# Substitutions in a minibinder against a Nocardiopsis inositol monophosphatase family protein

The target is an inositol monophosphatase family protein from Nocardiopsis.

Target sequence: PPRPAPPGRGVLTDNTPGPEGIARRVGDRFGYGGYLESGSISLKLCLVAEGSAHLFVKDVPVRDWDVAAPALVLEEVGGLVTRLDGSPFDYRGPYEHTGLVGAADPAACRAVSDWLGC

Starting binder sequence: MSLIDEFAKASSKDEFRESIEQLKASAKKRGRPRLLRVLEFLEFIIDGADDDEERRRMFRIFARVLRRIEEAEQ

Backbone model:
């Protein structure tokens, strides 16, 4: 089942000591007051899946294959991973896509994508 | 003690591999192909860990992931 971030207490995860760039912007807009540093996309999506974090958002190039397996993990627990524009990853080759949103609650993916206006 | 509890106690690469193989065998017996793919992914990530400290952190995270998946089934 989806796990919505508690108001004001949602936890973002990213690879910097504190939120920067898109993570900071999204955190400020949606009230994510918590933060968890972790190094890899795979591990950050696992942290979202197991509940230590609620949201991971990044605007760097990603390959669909690097996302496929951790997206499956998040989906198994009721979460979702999308491209920044809210569209699904199609996993049809090694094509790069800009960014991703991974959330414990699929509604958060849509909210972030809508606000970003990609 | 559950197989996930045994996995969470693994302290070496060999103990992890033994535990993950038991989980994979259980997933196969239960007809859980998506869980099997998750376990293969977790195994791949652990094999790439840089040191024992990072690997031990991954064990803890992955145990919580597996518990969440079990909870979602019920």
């Amino acid at each position: 089942p989806p796990r919505p971030a508690p108001p004001g207490r949602g936890v973002l995860t990213d690879n910097t000591p504190g939120p920067e760039g898109i993570a900071r912007r999204v955190g400020d807009r949606f009230g994510y007051g918590g933060y968890l540093e972790s190094g890899s996309i795979s591990l950050k999506l696992c942290l979202v899946a197991e509940g230590s974090a609620h949201l991971f958002v990044k605007d760097v190039p990603v390959r669909d294959w690097d996302v496929a397996a951790p997206a499956l993990v998040l989906e198994e627990v009721g979460g979702l991973v999308t491209r920044l524009d809210g569209s699904p990853f199609d996993y049809r080759g090694p094509y790069e896509h800009t960014g991703l949103v991974g959330a414990a609650d699929p509604a958060a993916c849509r909210a972030v994508s809508d606000w970003l206006g990609c | 003690m559950s197989l996930i509890d045994e996995f969470a106690k693994a302290s070496s690469k060999d103990e992890f591999r033994e535990s993950i193989e038991q989980l994979k065998a259980s997933a196969k017996k239960r007809g859980r192909p998506r869980l099997l793919r998750v376990l293969e992914f977790l195994e791949f990530i652990i094999d790439g860990a840089d040191d024992d400290e990072e690997r031990r952190r991954m064990f803890r995270i992955f145990a919580r992931v597996l518990r969440r998946i079990e909870e979602a089934e019920q």

Every structure and binding outcome described here is computed, not measured.

## Round 1: E54N+R68K+A72M

Each round modifies the template, the best binder so far, which at first is the starting design. On the binder's fourth helix, E54 has no lasting contact and A72 grazes target P1 and E76. R68 touches target R3, E50 and V77 and hydrogen-bonds to the E50 backbone.

Relative to the template, these substitutions greatly weaken the predicted association. N54 stays unengaged and M72 reaches target V77. K68 still meets E50 and V77 but lacks the backbone bond, which may matter more than escaping the like charge of R3.

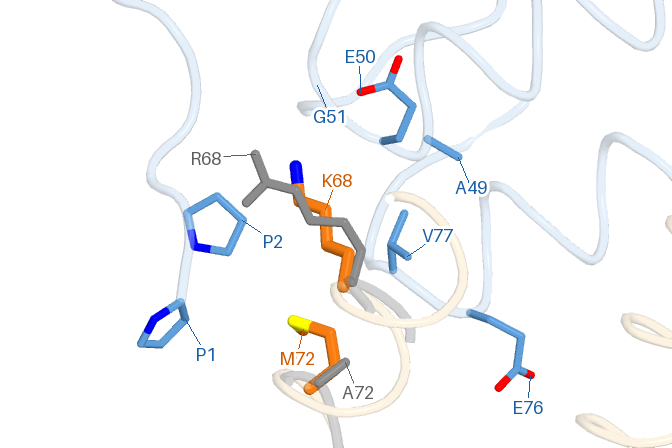
R68K and A72M near target E50, E76 and V77, with old side chains gray, new ones orange and target residues blue. Throughout, dashed lines are the polar contacts of just the one model drawn; the text follows the consensus of the predictions, so the two can differ.

## Round 2: F41L+I61Y+R64H+R68Y

F41, on the binder's third helix, covers target S42, A69, P70 and V73. On the fourth, I61 rests against target L43, C46 and L47, while R64 forms a salt bridge with target E50 and R68 bonds to its backbone.

Predicted binding falls sharply, and no reliable bound arrangement emerges. Removing both arginines beside an acidic residue while introducing bulky rings probably spoils both charge and shape complementarity.

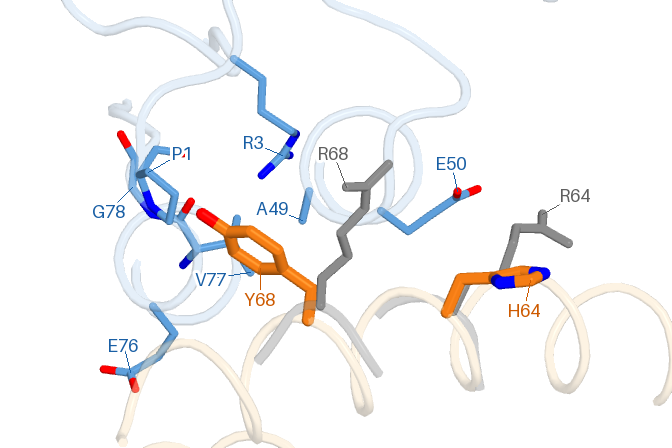
R68Y and R64H near target R3 and E50, with the variant overlaid on the template's pose.

## Round 3: L42T+I45L+V65I+I69N

On the third helix, L42 skims target C46 and I45 touches target S42. On the fourth, V65 meets target C46 and E50, and I69 meets target E76.

This variant is expected to bind far more weakly than the template. The binder shifts: T42 and L45 lie by target A69, I65 moves to A49, V73 and V77, and N69 hydrogen-bonds to E76. Binder F41 loses target S42 and P70, and the contacts gained apparently fail to compensate.

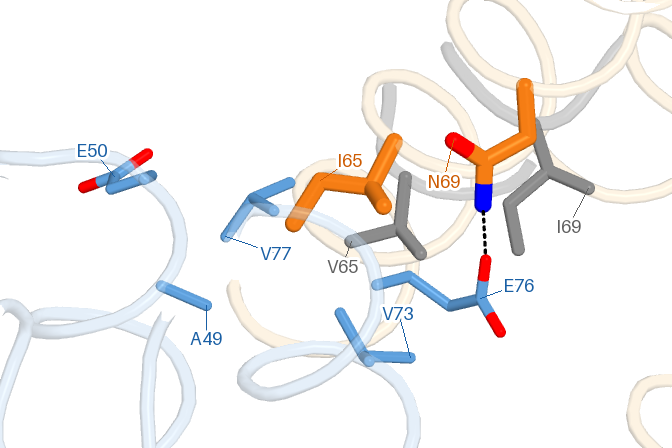
V65I and I69N near target A49, V73, E76 and V77, with the old binder overlaid on the new pose.

## Round 4: R32W+R34A+L42W+M58F

R34, on the third helix, forms salt bridges with target E75 and E76. Loop residue R32 only brushes target E76, as L42 does target C46 and M58 does target L43.

The modelled association is much weaker, with no dependable placement of the binder. Alanine cannot pair with the glutamates, and the aromatic side chains may crowd the interface.

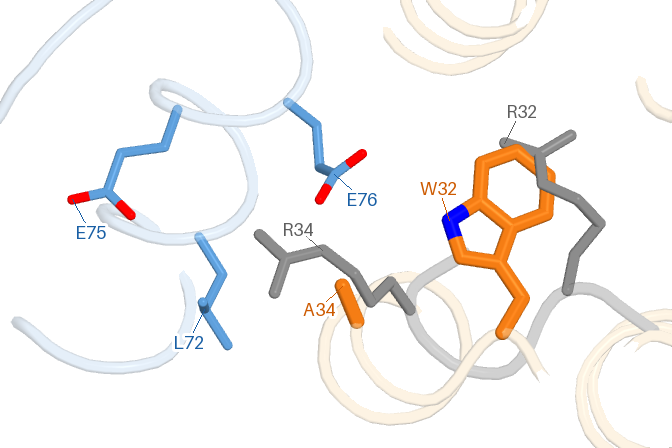
R34A and R32W near target L72, E75 and E76.

## Round 5: F41A+I61V+I69V

F41 spans target S42, A69, P70 and V73, I61 sits on target L43, C46 and L47, and I69 touches target E76.

Predicted binding improves, and this variant becomes the template. A41 touches only target A69, V61 keeps the isoleucine's partners, and V69 grazes V77. Binder R34 gives up target E75 but bonds to the E76 backbone, while binder R37 and V38 leave L72 for E76, R37 forming a salt bridge. Smaller side chains may let the helices settle better, though no single substitution can be credited.

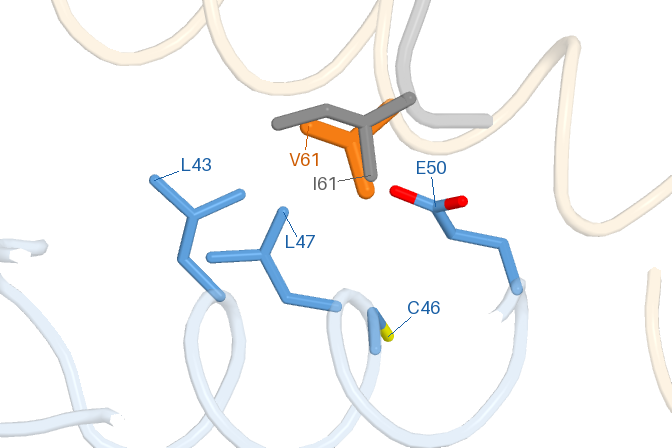
I61V beside target L43, C46, L47 and E50.

## Round 6: R34Y+V38A+A41G+I45K

Along the third helix, R34 pairs with target E76, V38 touches target V73 and E76, A41 meets target A69, and I45 covers target S42, A69 and P70.

The variant should bind far less well than the template, and the prediction settles on no clear complex. Likely causes include the lost salt bridge, a charge on a largely nonpolar patch, and glycine's tendency to loosen helices.

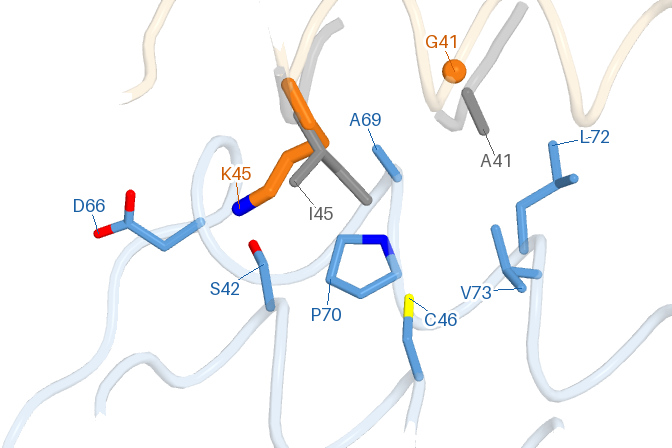
I45K and A41G near target S42, A69 and P70, with the variant overlaid on the template's pose.

## Round 7: R34K+A49E+M58L+A72M

R34 holds target E76 through both side chain and backbone. M58, on the fourth helix, lightly touches target S40 and L43. Loop residue A49 and helical A72 have no persistent partners.

These substitutions strengthen the predicted association and are carried into a new template. K34 preserves the bonds to target E76, L58 nestles against S42 and L43, M72 reaches V77, and E49 remains free. Binder E54 now bonds to the target S40 backbone, and binder R57 meets L43. Added nonpolar contact plausibly helps, although A72M also appeared in round 1 and evidently guarantees nothing.

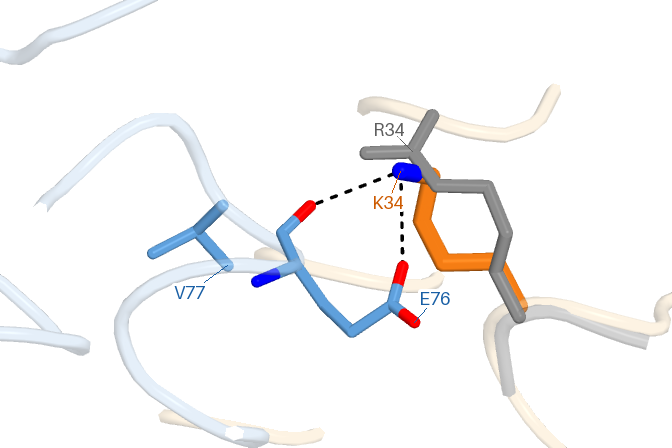
R34K beside target E76 and V77.

## Round 8: K34H+V61E+V65K

K34 pairs with target E76. V61 lies on target L43, C46 and L47, and V65 on target C46 and E50.

Computed binding drops steeply, leaving the binder without a credible position. Burying charges around target C46 is probably costly, and histidine, being mostly neutral, is a poor salt-bridge partner.

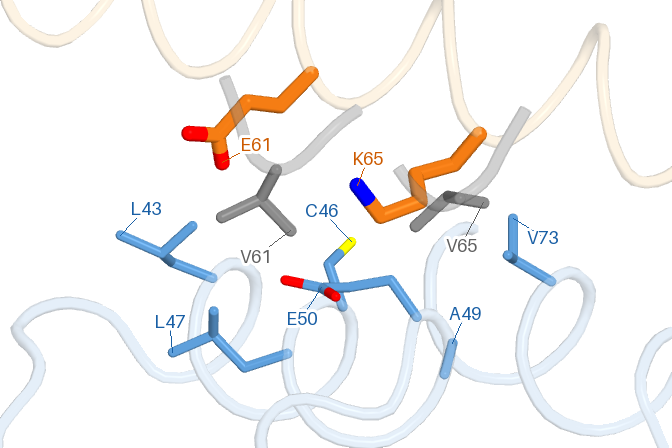
V65K and V61E near target L43, C46, L47 and E50.

## Round 9: R37Y+V38L+F62Y+V65M

R37 forms a salt bridge with target E76, and V38 touches target V73 and E76. Both F62 and V65 contact target C46.

Much weaker binding is expected than for the template, and the docking geometry is uncertain. The salt bridge is no longer possible, and longer replacements for the valines may hold the helices off the target.

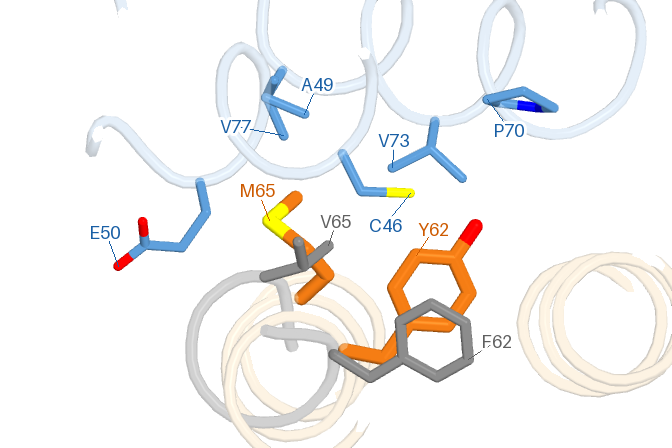
V65M and F62Y near target C46, E50 and V73.

## Round 10: F44I+I45L+E54Y+F62Y

Third-helix F44 touches target A69, and I45 covers target S42, A69 and P70. E54 hydrogen-bonds to target S40, and F62 meets target C46.

The predicted association weakens, though not drastically. L45 and Y62 retain their partners and Y54 still bonds to target S40, but I44 scarcely reaches A69. Binder L42 loses target V73 and binder L58 loses target S42, suggesting a looser fit.

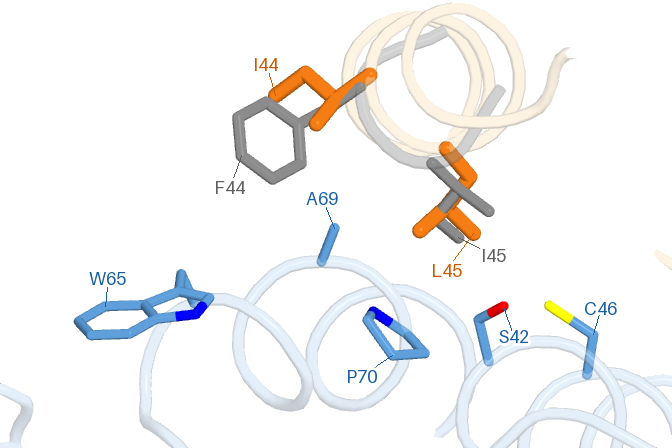
I45L and F44I near target S42, A69 and P70.

## Round 11: A41D+F44Q+I45W

A41, F44 and I45 cluster around target A69, with I45 extending to S42 and P70.

Predicted binding is greatly reduced, and no trustworthy complex forms in the model. Aspartate and glutamine would shed water with little compensation on this nonpolar surface, and tryptophan may not fit.

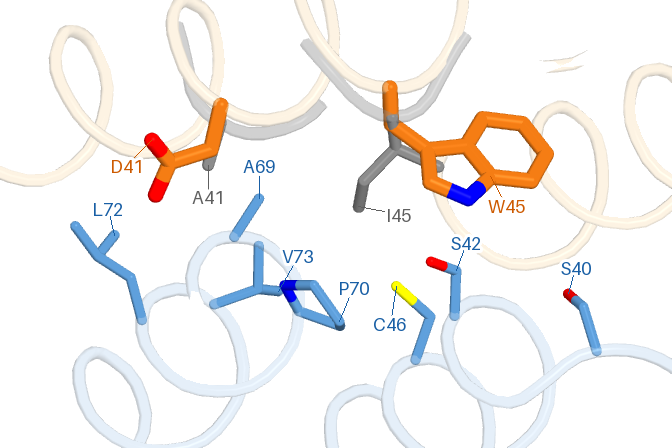
I45W and A41D near target S42, A69 and P70, with the variant overlaid on the template's pose.

## Round 12: R37Q+E54A+L58I

R37 pairs with target E76, E54 bonds to target S40, and L58 rests on target S42 and L43.

The variant is predicted to bind much more weakly than the template. Q37 merely skims target L72 and E76, A54 disengages, and I58 keeps only L43. Binder K34 also loses its bond to the E76 backbone. Losing polar anchors on both helices is the likely cause.

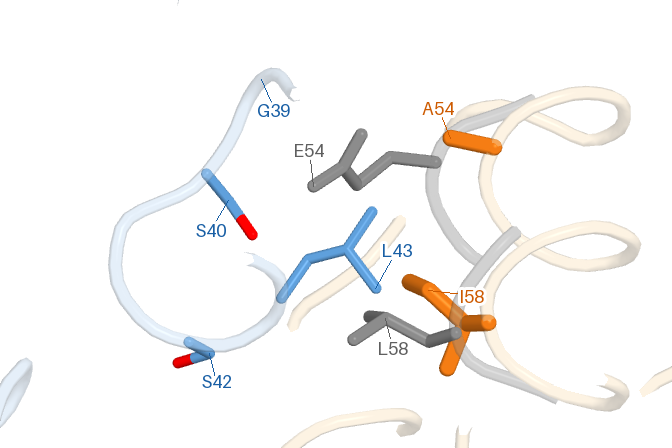
E54A and L58I near target S40, S42 and L43.

## Round 13: R57K+V61I+R64Y

On the fourth helix, R57 touches target S38 and L43, V61 covers target L43, C46 and L47, and R64 pairs with target E50.

Together they severely weaken the modelled association. K57 loses target S38, I61 trades L43 for E50, and Y64 touches E50 without a salt bridge. Binder E54 also loses a bond to target S40, so the helix may sit less favorably.

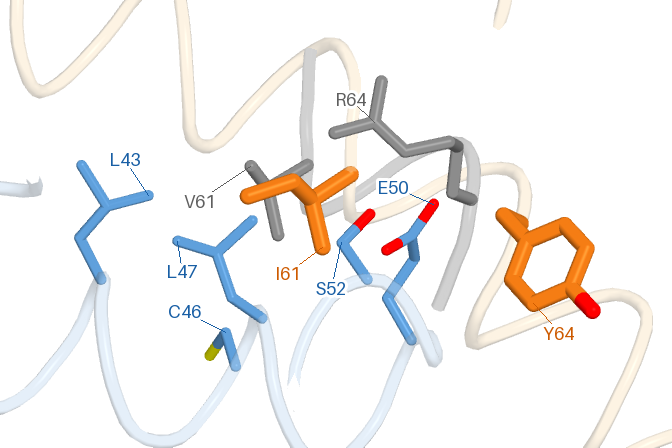
V61I and R64Y near target C46, L47 and E50.

## Round 14: K34E+F44T+V61A+R64E

K34 and R64 form salt bridges with target E76 and E50, respectively. F44 meets target A69, and V61 covers target L43, C46 and L47.

Computed binding is far poorer. E34 and E64 still touch the target glutamates, presumably with repulsion replacing attraction. T44 keeps target A69, but A61 only grazes C46 and E50, suggesting that alanine underfills this site.

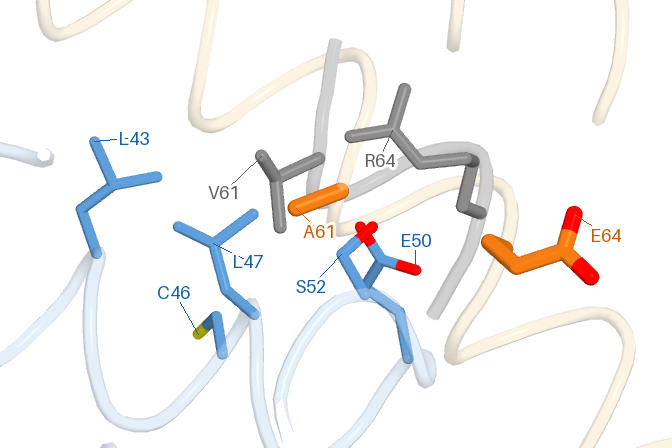
V61A and R64E near target C46, L47 and E50.

## Round 15: R37D+V38T+F44Q+R57Q

R37 pairs with target E76, V38 touches target V73 and E76, F44 meets target A69, and R57 lies against target S38 and L43.

This variant is expected to bind less well than the template. D37 places a like charge beside target E76, T38 keeps only V73, Q44 hardly touches A69, and Q57 keeps only L43. Repulsion and thinner packing probably contribute, though the contacts do not explain why this loss is milder than most.

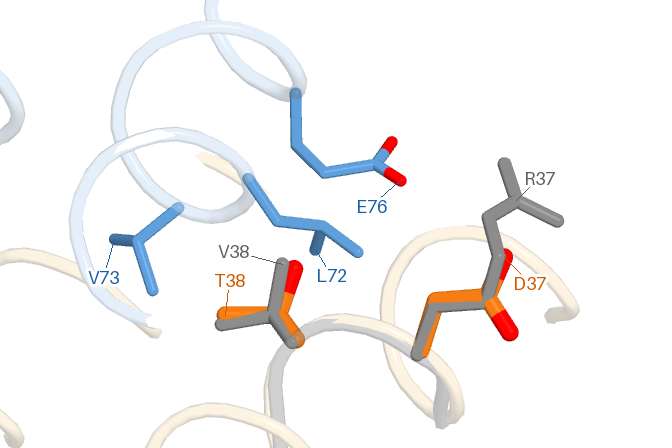
V38T and R37D near target L72, V73 and E76.

## Round 16: K34R+I45L+R57L+R64K

K34 bonds to target E76, I45 covers target S42, A69 and P70, R57 touches target S38 and L43, and R64 pairs with target E50.

The predicted association is much weaker than the template's. R34 and L45 preserve their contacts, but L57 loses target S38 and K64 forms no salt bridge. Binder V38, E54 and L58 also lose contacts, so mostly conservative changes seem to add up to a poorer fit.

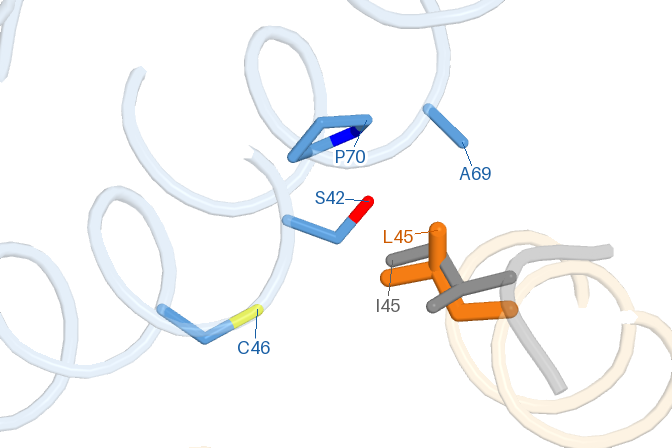
I45L beside target S42, C46, A69 and P70.

## Round 17: V38M+V61I+R64K+M72T

V38 touches target V73 and E76, V61 covers target L43, C46 and L47, R64 pairs with target E50, and M72 meets target V77.

Modelled binding declines sharply. M38 keeps its partners and K64 does form the salt bridge, but I61 again trades target L43 for E50, and T72 disengages. Binder K34 and E54 lose hydrogen bonds to target E76 and S40, perhaps because the larger residues at 38 and 61 displace the helices.

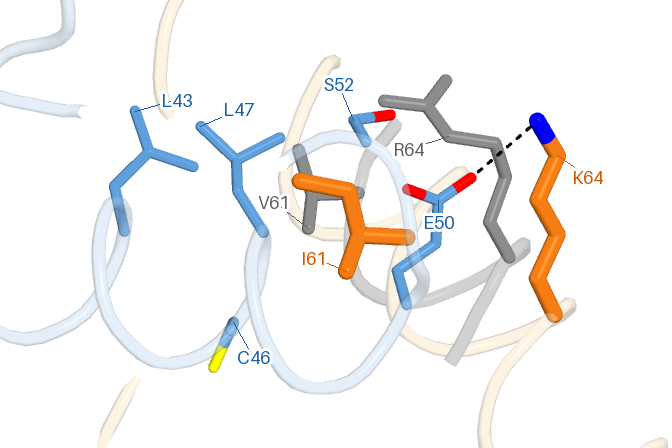
V61I and R64K near target C46, L47 and E50.

## What the predictions favor

The best design is the round 7 template, carrying R34K+F41A+A49E+M58L+I61V+I69V+A72M. Its predicted binding is far stronger than the starting design's, and its interface is modelled with confidence.

Final binder sequence: MSLIDEFAKASSKDEFRESIEQLKASAKKRGRPKLLRVLEALEFIIDGEDDDEERRRLFRVFARVLRRVEEMEQ

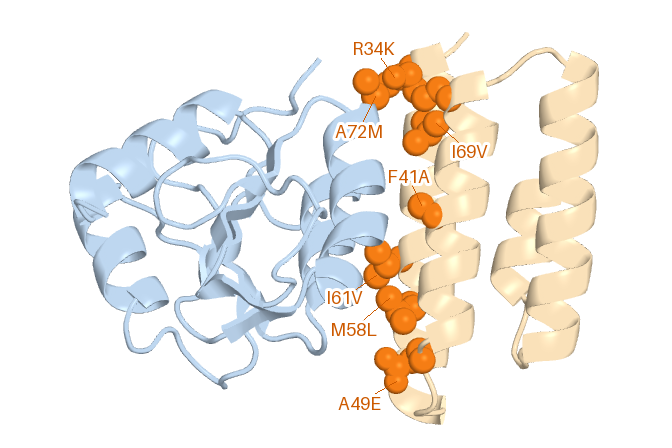
The final complex, with the target pale blue, the binder pale orange and side chains that differ from the start as orange spheres.

Because substitutions always came in groups, preferences at individual positions are inferences. The predictions favor a compact nonpolar center. On the binder's third helix, V38 and L42 meet target V73, while A41, F44 and I45 surround target A69. On the fourth, L58, V61, F62 and V65 cover the target helix from S42 to E50, and M72 reaches target V77.

Around that center, they favor positive charges at binder 34 and 37 for target E76, and arginine at 64 for target E50. Binder E54 hydrogen-bonds to target S40, R57 lies against target S38 and L43, and R68 bonds to the backbone of target P1 and A49.

They disfavor acidic residues facing target E50 or E76, charges at binder 41, 45, 61 or 65, and enlargement of the valines at 38, 61 and 65. Shrinking has limits too, since variants with glycine at 41 or alanine at 38 or 61 are all predicted to bind much more weakly.